The middle histidine of the triad that gives HIT proteins their name lay at this binding site, beside a loop rich in glycine and hydrophobic residues. The target was a HIT family protein from Nocardia, possibly just one domain of it, and the binder was an antibody Fv.

Target: MVLADELVVVTHRPAQGDWVRPGYLFVEPRRHAATLDRLDDTETIAFARTVRSSISALRQVLEPAHVFTFVAGLSIAGVHLHQHVLTRPVGTARDVAWHNADSPDAPQIHASELDGLCTELAAAMSD

Starting design: VH: QVQLQESGPGLVKPSETLSLTCAVSGYSISSGFAWGWIRQPPGKGLEWIGSIDERGKLIYNPSLKSRVTISVDTSKNQFSLKLSSVTAADTAVYYCAGEVEIEEPSLNWGQGTLVTVSS VL: QSVLTQPPSVSAAPGQKVTISCSGSSSNIGEYLVSWYQQLPGTAPKRLIYDDSERASGIPDRFSGSKSGTSATLGITGLQTGDEADYYCGTEDDDGNAVFGGGTKLEIK

Backbone model:
């Protein structure tokens, strides 16, 4: 968990065993909505501000080469609207696709460091 | 090409736990968007059992929720189903499925495995 | 429980067209995207249509999907004997559950 309020939740992609590639966040409205156009104005503003703050926090804490955002996962049951916010680390090979978070050369941290990273990102989102 | 393959016992005794594994090949399970289990009793329709997404969020069919556990083992590139306290009503073909395409949401299905609950 | 209602069967001759209906409610089809699946005998289901009306990769344009209010429709033109299958609609509901129709058997006569 990075941040949660009454309208929006921000989480980091979970560790895969002992290791995690830092800088992959999910921004989700609390209410189940199929698509962005189903949010009301209050929800839309909160969602958009949270995506913006997530990008800023990732840039501040991880200093990536770029940050991508997209929505996916609309086909299987239990899928909710959630925004992927994905960093591309400096030095990523040119042939790594923009949505590929799992390139062999991507930086990793130990899973025990993930809570500390999430705390740091949450603090950066408040700025 | 992503491929999904179910495995597990084809015969389970009443009151025991049905346990199935879905092996994913040609794609990293952690790079997919959703993974799930669907079953189909012989001659009947599809019933969704539950799903897990790339955030680790689990959602179960409410009618089965008290008996269902879905888990992921990223080191083996597998996900699994456990259904406890089975009865003859749980006899079905069990499919695993996954969504891995970003540009065209598409559900990739395993070939299915028949599980018969009988003494 | 099948909360989505499909006719149990439809039939038509080769070269003809059919439609298969899928009726739901405002808490599923009315709010959420509909998919259609084809299940050939003895095989796993295959997605035909996603996002109400988009054809999956490799699906010919004689398959079409549409939605009006709380009902969805799969259309198939130029019927071929290989189209004989069970067809399912699927969507999600307000609680995030997957819901499927009961299935429609298409017979080519």
């Amino acid at each position: 968990m990075v941040l949660a309020d009454e309208l929006v939740v921000v989480t980091h992609r979970p560790a895969q065993g002992d290791w995690v590639r830092p800088g992959y966040l999910f921004v989700e409205p609390r209410r189940h909505a199929a698509t962005l156009d189903r949010l009301d104005d209050t929800e839309t503003i909160a969602f958009a501000r949270t995506v913006r703050s997530s990008i800023s926090a990732l840039r501040q804490v991880l200093e990536p080469a770029h940050v991508f955002t997209f929505v996916a996962g609309l086909s299987i049951a239990g899928v909710h609207l959630h925004q992927h916010v994905l960093t591309r680390p400096v030095g990523t090979a040119r042939d790594v696709a923009w949505h590929n978070a799992d390139s062999p050369d991507a930086p990793q941290i130990h899973a025990s460091e993930l809570d500390g990273l999430c705390t740091e990102l949450a603090a950066a989102m408040s700025d | 090409q992503v491929q999904l393959q179910e495995s597990g016992p084809g015969l389970v005794k009443p009151s025991e736990t049905l346990s199935l594994t879905c092996a994913v090949s040609g794609y990293s399970i952690s790079s997919g968007f959703a993974w799930g289990w669907i079953r189909q009793p012989p001659g009947k329709g599809l019933e969704w059992i539950g799903s897990i997404d790339e955030r680790g969020k689990l959602i179960y069919n409410p009618s089965l929720k008290s008996r269902v556990t879905i888990s992921v083992d990223t080191s083996k590139n597998q996900f699994s189903l456990k259904l406890s306290s089975v009865t003859a009503a749980d006899t079905a073909v069990y499919y695993c499925a996954g969504e891995v395409e970003i540009e065209e949401p598409s559900l990739n299905w395993g070939q299915g495995t028949l599980v018969t609950v009988s003494s | 429980q099948s909360v989505l209602t499909q006719p149990p069967s439809v039939s038509a001759a080769p070269g003809q067209k059919v439609t298969i209906s899928c009726s739901g409610s405002s808490s599923n089809i009315g709010e959420y995207l509909v998919s259609w699946y084809q299940q050939l005998p003895g095989t796993a289901p295959k997605r035909l249509i996603y996002d109400d009306s988009e054809r999956a990769s490799g699906i010919p344009d004689r398959f079409s999907g549409s939605k009006s209010g709380t009902s969805a429709t799969l259309g198939i033109t130029g019927l071929q004997t290989g189209d004989e299958a069970d067809y399912y609609c699927g969507t999600e509901d307000d609680d995030g559950n997957a819901v499927f129709g009961g299935g429609t058997k298409l017979e080519i006569k």

Every structure and outcome here was computed, with each change judged by how a model rated the predicted interface, and nothing was measured. Numbering runs sequentially along each chain. Binder residues are marked heavy-chain or light-chain, and all others, such as that histidine, H82, are the target's.

The first candidate, with heavy-chain K57L and light-chain N97K and A98M, was a poorer predicted binder than the start. Heavy-chain K57 had formed a salt bridge with E28, which leucine cannot do, and light-chain A98 had rested against A77. The model could not place this variant reliably, so the cause remained uncertain.

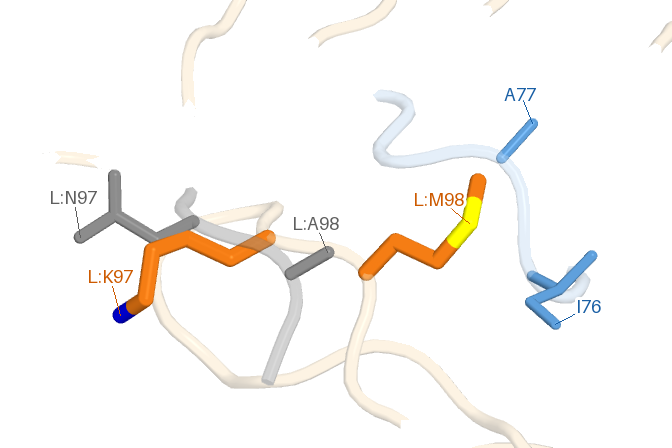
Light-chain A98M and N97K near I76 and A77, with old side chains gray, new ones orange and target residues blue. Dashes in these pictures mark polar contacts in a single prediction; the description keeps to bonds found in a majority of the models.

Heavy-chain S30I with light-chain E92M and A98S was predicted to boost binding, giving a new best design so far. The isoleucine kept the backbone hydrogen bond to R13 and traded serine's bond to Q16 for packing against both residues. Light-chain M92 gave up a hydrogen bond to H32 and met A77, from which light-chain S98 withdrew. Added nonpolar contact may have helped, though no swap was tested alone.

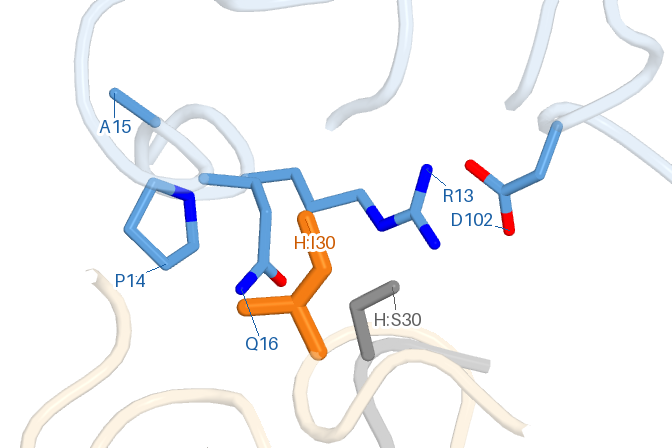
Heavy-chain S30I beside R13, Q16 and D102.

Adding heavy-chain A34M and R55L and light-chain G96N was expected to hurt. Leucine still lay against F26 and H82 but lost arginine's salt bridge to E28, a plausible cost beside an acidic residue. Heavy-chain M34 touched A77 instead of I76, and light-chain N96 exchanged a backbone bond with G78 for bonds to H32 and H80.

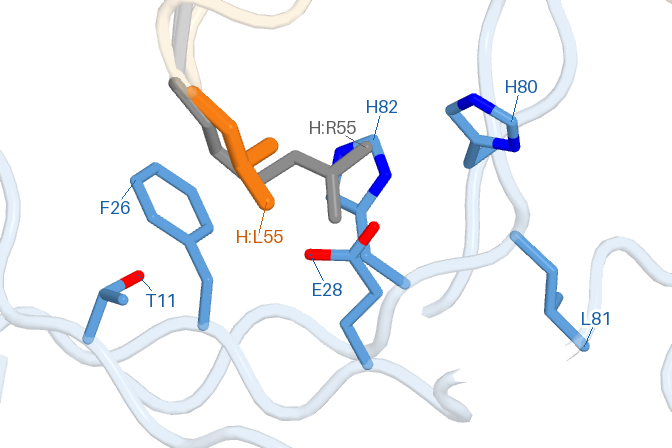
Heavy-chain R55L among F26, E28, H80 and H82.

Heavy-chain F33I, S51G and R55N made a candidate far less likely to bind, by the model. The swaps removed an aromatic ring from A72 and H84 and the positive charge that heavy-chain R55 offered E28. No dependable pose emerged to show which mattered.

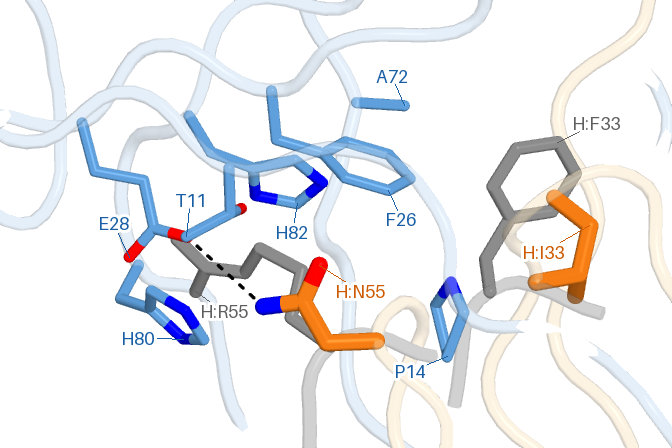
Heavy-chain R55N and F33I near F26, E28, A72 and H82.

The candidate with heavy-chain S31N, E54R and G56I was a better predicted binder and became the best design so far. The glutamate had hydrogen-bonded to H82 and H84, whereas the longer arginine bonded to Y24 and the H99 backbone and packed against Y24, F26, H84 and A101. Heavy-chain N31 bonded to the backbone of A101 and D102, and heavy-chain I56 covered P14 and Q16, where glycine had made no lasting contact. The broader footprint probably explained the gain.

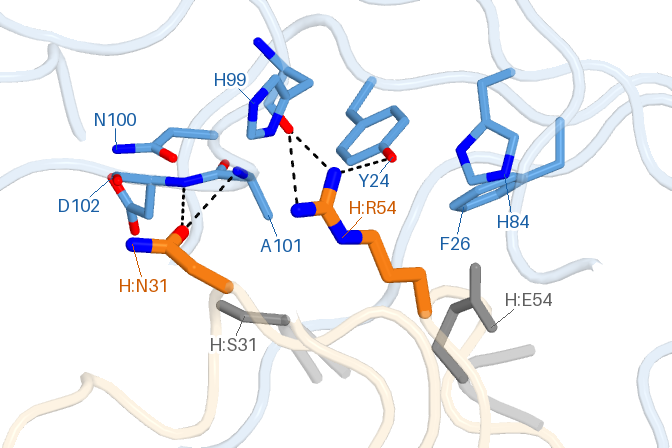
Heavy-chain E54R and S31N with Y24, H84 and H99 to D102.

Heavy-chain D53Q, R55K and E99L were predicted to diminish binding sharply. Heavy-chain E99 had hydrogen-bonded to S75 and the backbone of L74 and S75, which a leucine side chain cannot do. Lysine conserved the charge of heavy-chain R55, but without a trustworthy pose its pairing with E28 could not be judged.

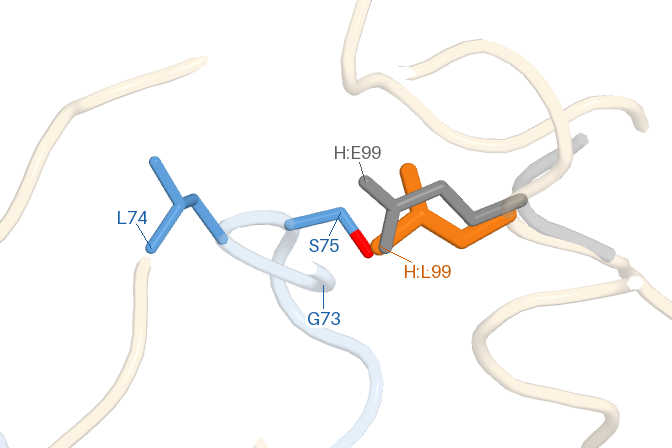
Heavy-chain E99L, overlaid on the earlier design's pose, beside G73, L74 and S75.

With heavy-chain F33Y and light-chain L33M and S98R, the design was expected to be a much weaker binder. The tyrosine reached F70 and H84 while leaving H99. Light-chain M33 lost leucine's contact with L74, and light-chain R98 lost serine's bond to the I76 backbone, suggesting a looser hold on that loop.

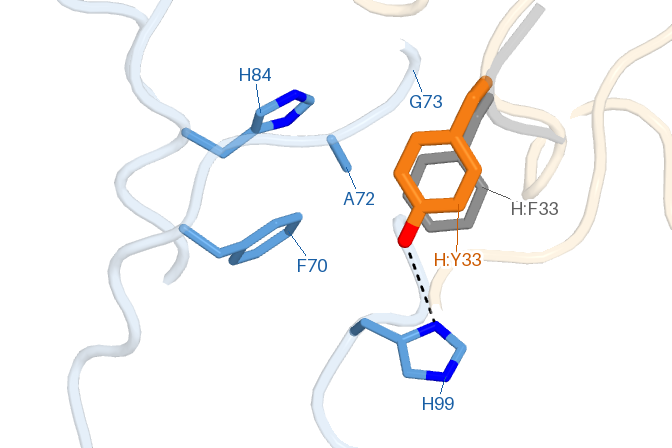
Heavy-chain F33Y among F70, A72, H84 and H99.

Reverting with heavy-chain R54E and I56G, alongside light-chain E31D, gave a far poorer predicted binder. Glutamate regained its bonds to H82 and H84, but arginine's links to Y24 and H99 vanished, as did the packing on P14 and Q16. Light-chain D31 kept the salt bridge to R38, so the heavy-chain reversions were the likelier cause.

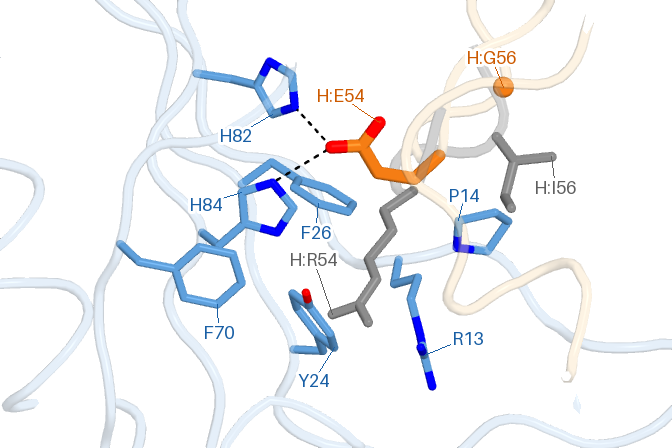
Heavy-chain R54E and I56G near P14, Y24, H82 and H84.

Heavy-chain D53N and R55H with light-chain G90Y left the design much less likely to bind, by the model, and without a settled pose. Histidine is shorter than arginine and mostly neutral, so it probably paired poorly with E28. The other two positions had made little or no target contact, although a tyrosine replacing glycine could have crowded the antibody itself.

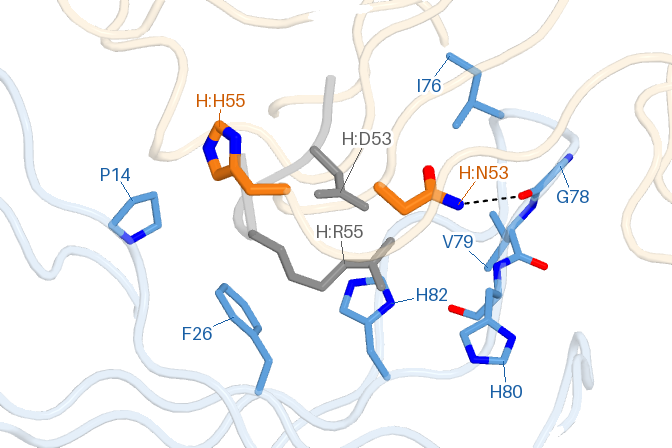
Heavy-chain R55H and D53N near F26, H80 and H82.

A large drop in predicted binding followed heavy-chain I30F and S106K with light-chain D95P. The phenylalanine lay against R13 and Q16 instead of D102, and heavy-chain N31 lost its bond to the D102 backbone. Heavy-chain K106 only grazed S75, as serine had, while light-chain P95 gained a backbone bond to H32. These modest shifts did not explain so large a loss.

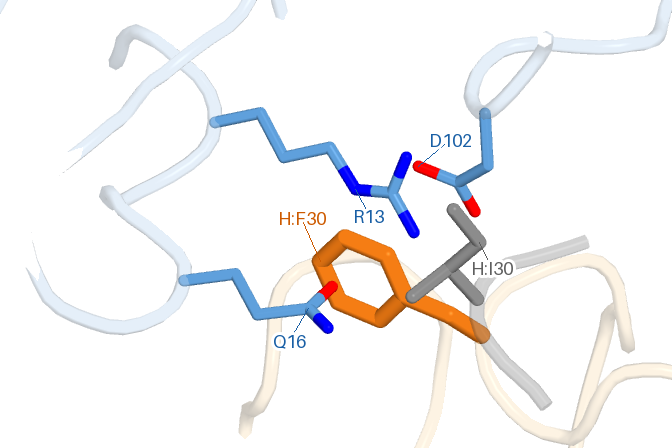
Heavy-chain I30F with R13, Q16 and D102.

Heavy-chain I56F with light-chain M92L and D94L was expected to make a stronger binder, and this became the best design so far. The ring added R13 to the contacts with P14 and Q16. Light-chain L92 lay along L74, S75 and I76, where methionine had touched V79, and light-chain L94 traded a salt bridge with R38 and a bond to H32 for packing on A34. Better nonpolar fit apparently outweighed those losses and the close approach of heavy-chain R54 to the like-charged R13.

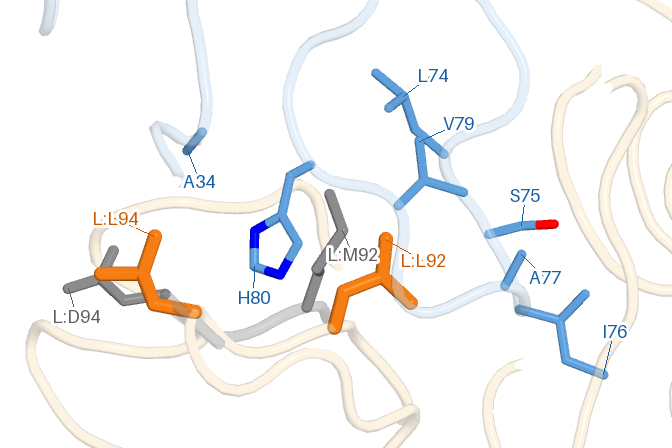
Light-chain M92L and D94L with A34 and L74 to I76.

Shortening side chains through heavy-chain F33L, E99T and L107V was expected to hurt. Heavy-chain L33 kept A72 but lost G73, and heavy-chain V107 still met I76. Threonine bonded to S75 but lacked glutamate's backbone bond there and its packing on G73, so the smaller residues seemed to hold the loop less fully.

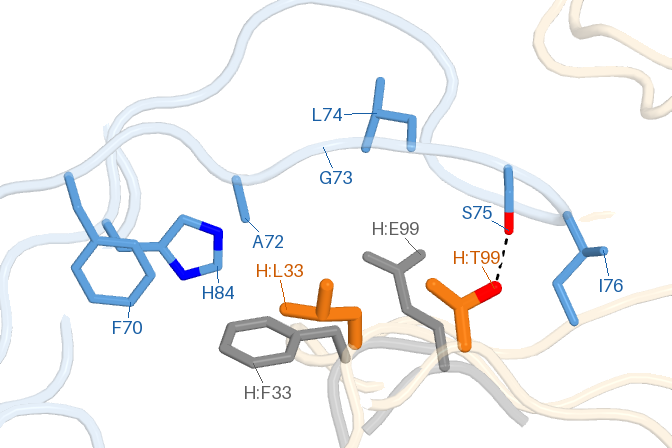
Heavy-chain E99T and F33L along A72 to S75.

Heavy-chain E99Y and L107F with light-chain D95V produced a much poorer predicted binder. Tyrosine merely brushed S75, forming none of glutamate's hydrogen bonds, and phenylalanine lost leucine's contact with I76. The rings may have been too bulky here. The light-chain position had hardly engaged the target.

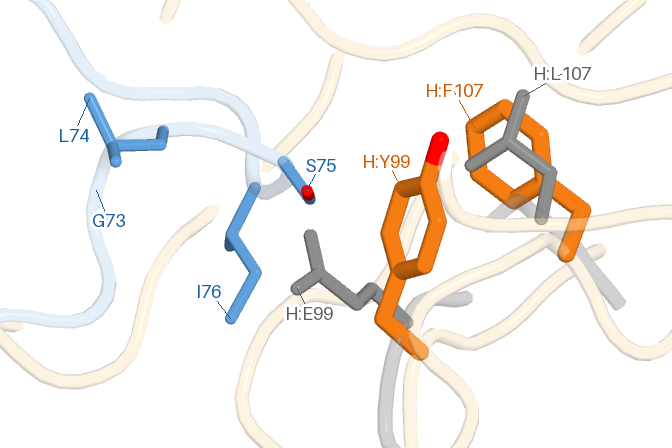
Heavy-chain E99Y and L107F beside G73 to I76.

Heavy-chain I30S, R54Y and E99L were predicted to weaken binding greatly. They removed the isoleucine against D102, the arginine linking Y24 and H99, and the glutamate bonded to S75. The model found no convincing arrangement, leaving the losses inseparable.

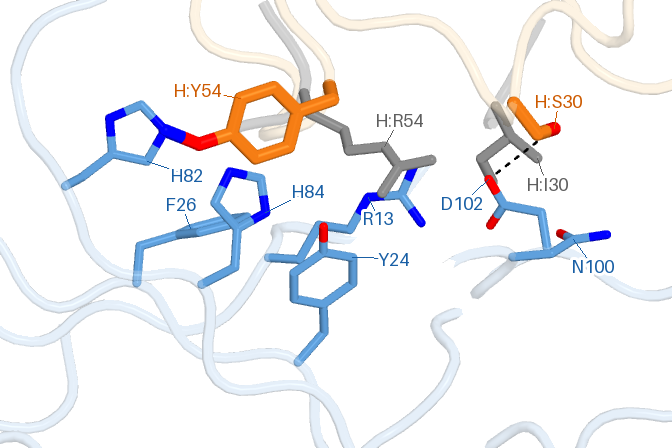
Heavy-chain R54Y and I30S near R13, Y24, H84 and D102.

The candidate carrying heavy-chain I30M and R54P and light-chain L94F was far less likely to bind, by the model. Proline touched only F26, losing all of arginine's hydrogen bonds, and the pose shifted. Methionine spread over R13, P14 and Q16, and phenylalanine met R38 instead of A34, evidently without compensating.

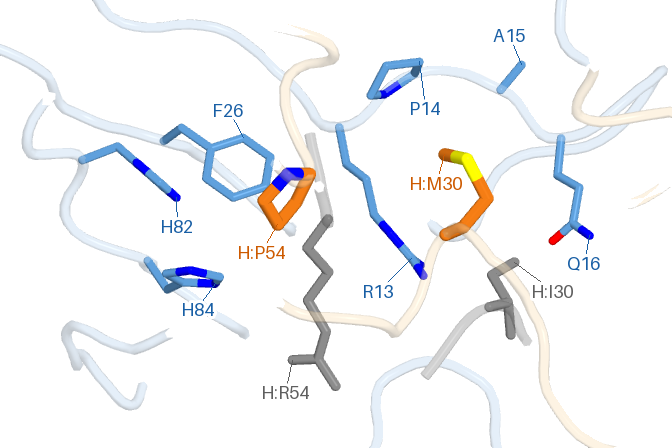
Heavy-chain R54P and I30M near R13, Q16 and F26.

Heavy-chain N31S, R54D and F56G gave a weaker predicted binder. Serine bonded to D102 but missed N100 and A101, aspartate reached only F26 and H82, and glycine left R13, P14 and Q16 without the ring's cover. Relieving the charge repulsion with R13 apparently did not repay the smaller footprint.

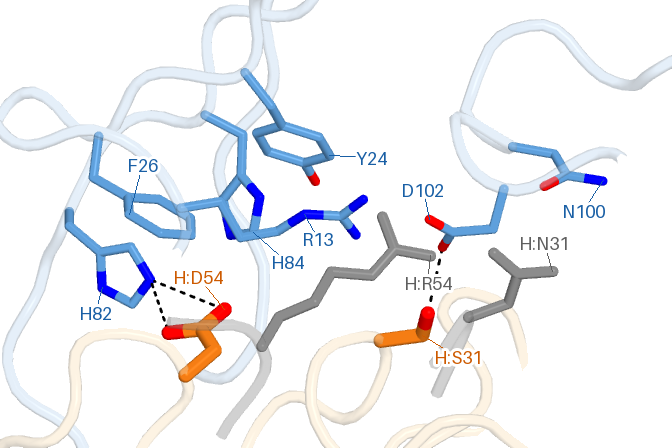
Heavy-chain R54D and N31S near Y24, F26, H82 and D102.

Heavy-chain N31M, I59T and S106E were expected to hurt badly. Methionine stayed against N100 but lost asparagine's bonds to the A101 and D102 backbone, a likely contributor. Threonine kept contact with G78 and added a hydrogen bond, while glutamate made no lasting contact where serine had skimmed S75.

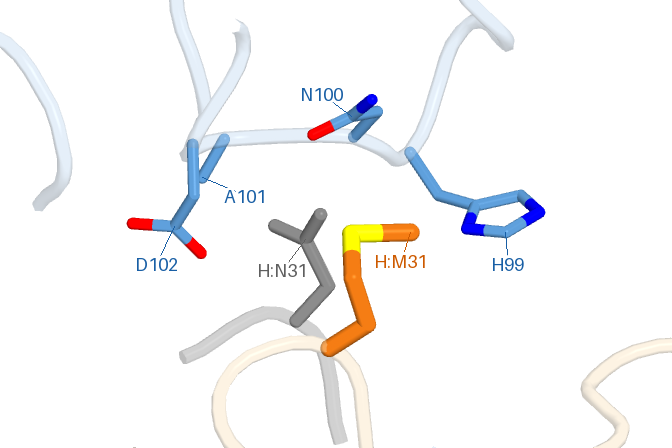
Heavy-chain N31M beside N100, A101 and D102.

The best design overall, a far better predicted binder than the start with a confidently modelled interface, carried heavy-chain S30I, S31N, E54R and G56F and light-chain E92L, D94L and A98S.

Final design: VH: QVQLQESGPGLVKPSETLSLTCAVSGYSIINGFAWGWIRQPPGKGLEWIGSIDRRFKLIYNPSLKSRVTISVDTSKNQFSLKLSSVTAADTAVYYCAGEVEIEEPSLNWGQGTLVTVSS VL: QSVLTQPPSVSAAPGQKVTISCSGSSSNIGEYLVSWYQQLPGTAPKRLIYDDSERASGIPDRFSGSKSGTSATLGITGLQTGDEADYYCGTLDLDGNSVFGGGTKLEIK

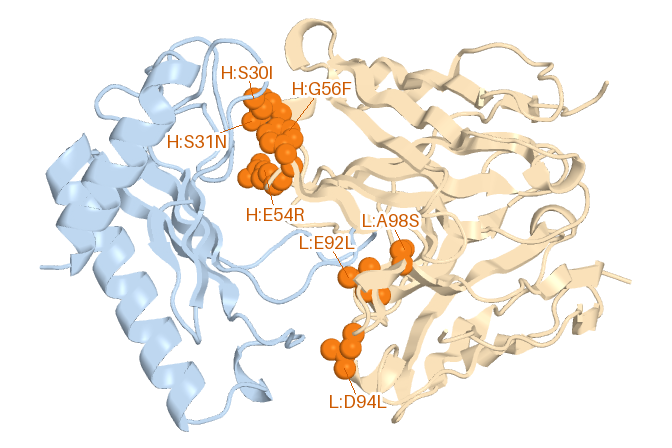
The final complex, with the target pale blue, the binder pale orange and side chains changed from the start as orange spheres.

Because swaps always came in groups, the preferences of single positions remain inferences. The predictions favored long, charged side chains at the main polar contacts: heavy-chain R54 reaching Y24 and H99, heavy-chain R55 and K57 pairing with E28, and heavy-chain E99 bonding to S75. Heavy-chain N31 supplied an amide for the A101 and D102 backbone.

Around these, the predictions favored fitted hydrophobic groups: heavy-chain I30 by D102, heavy-chain F33 on A72 and G73, heavy-chain F56 over R13, P14 and Q16, heavy-chain L107 and light-chain L92 on I76, and light-chain L94 on A34. They argued against removing the positive charges facing E28, replacing heavy-chain R54 or E99, and putting bulky residues at heavy-chain 99 and 107 or light-chain 98, next to S75 and I76.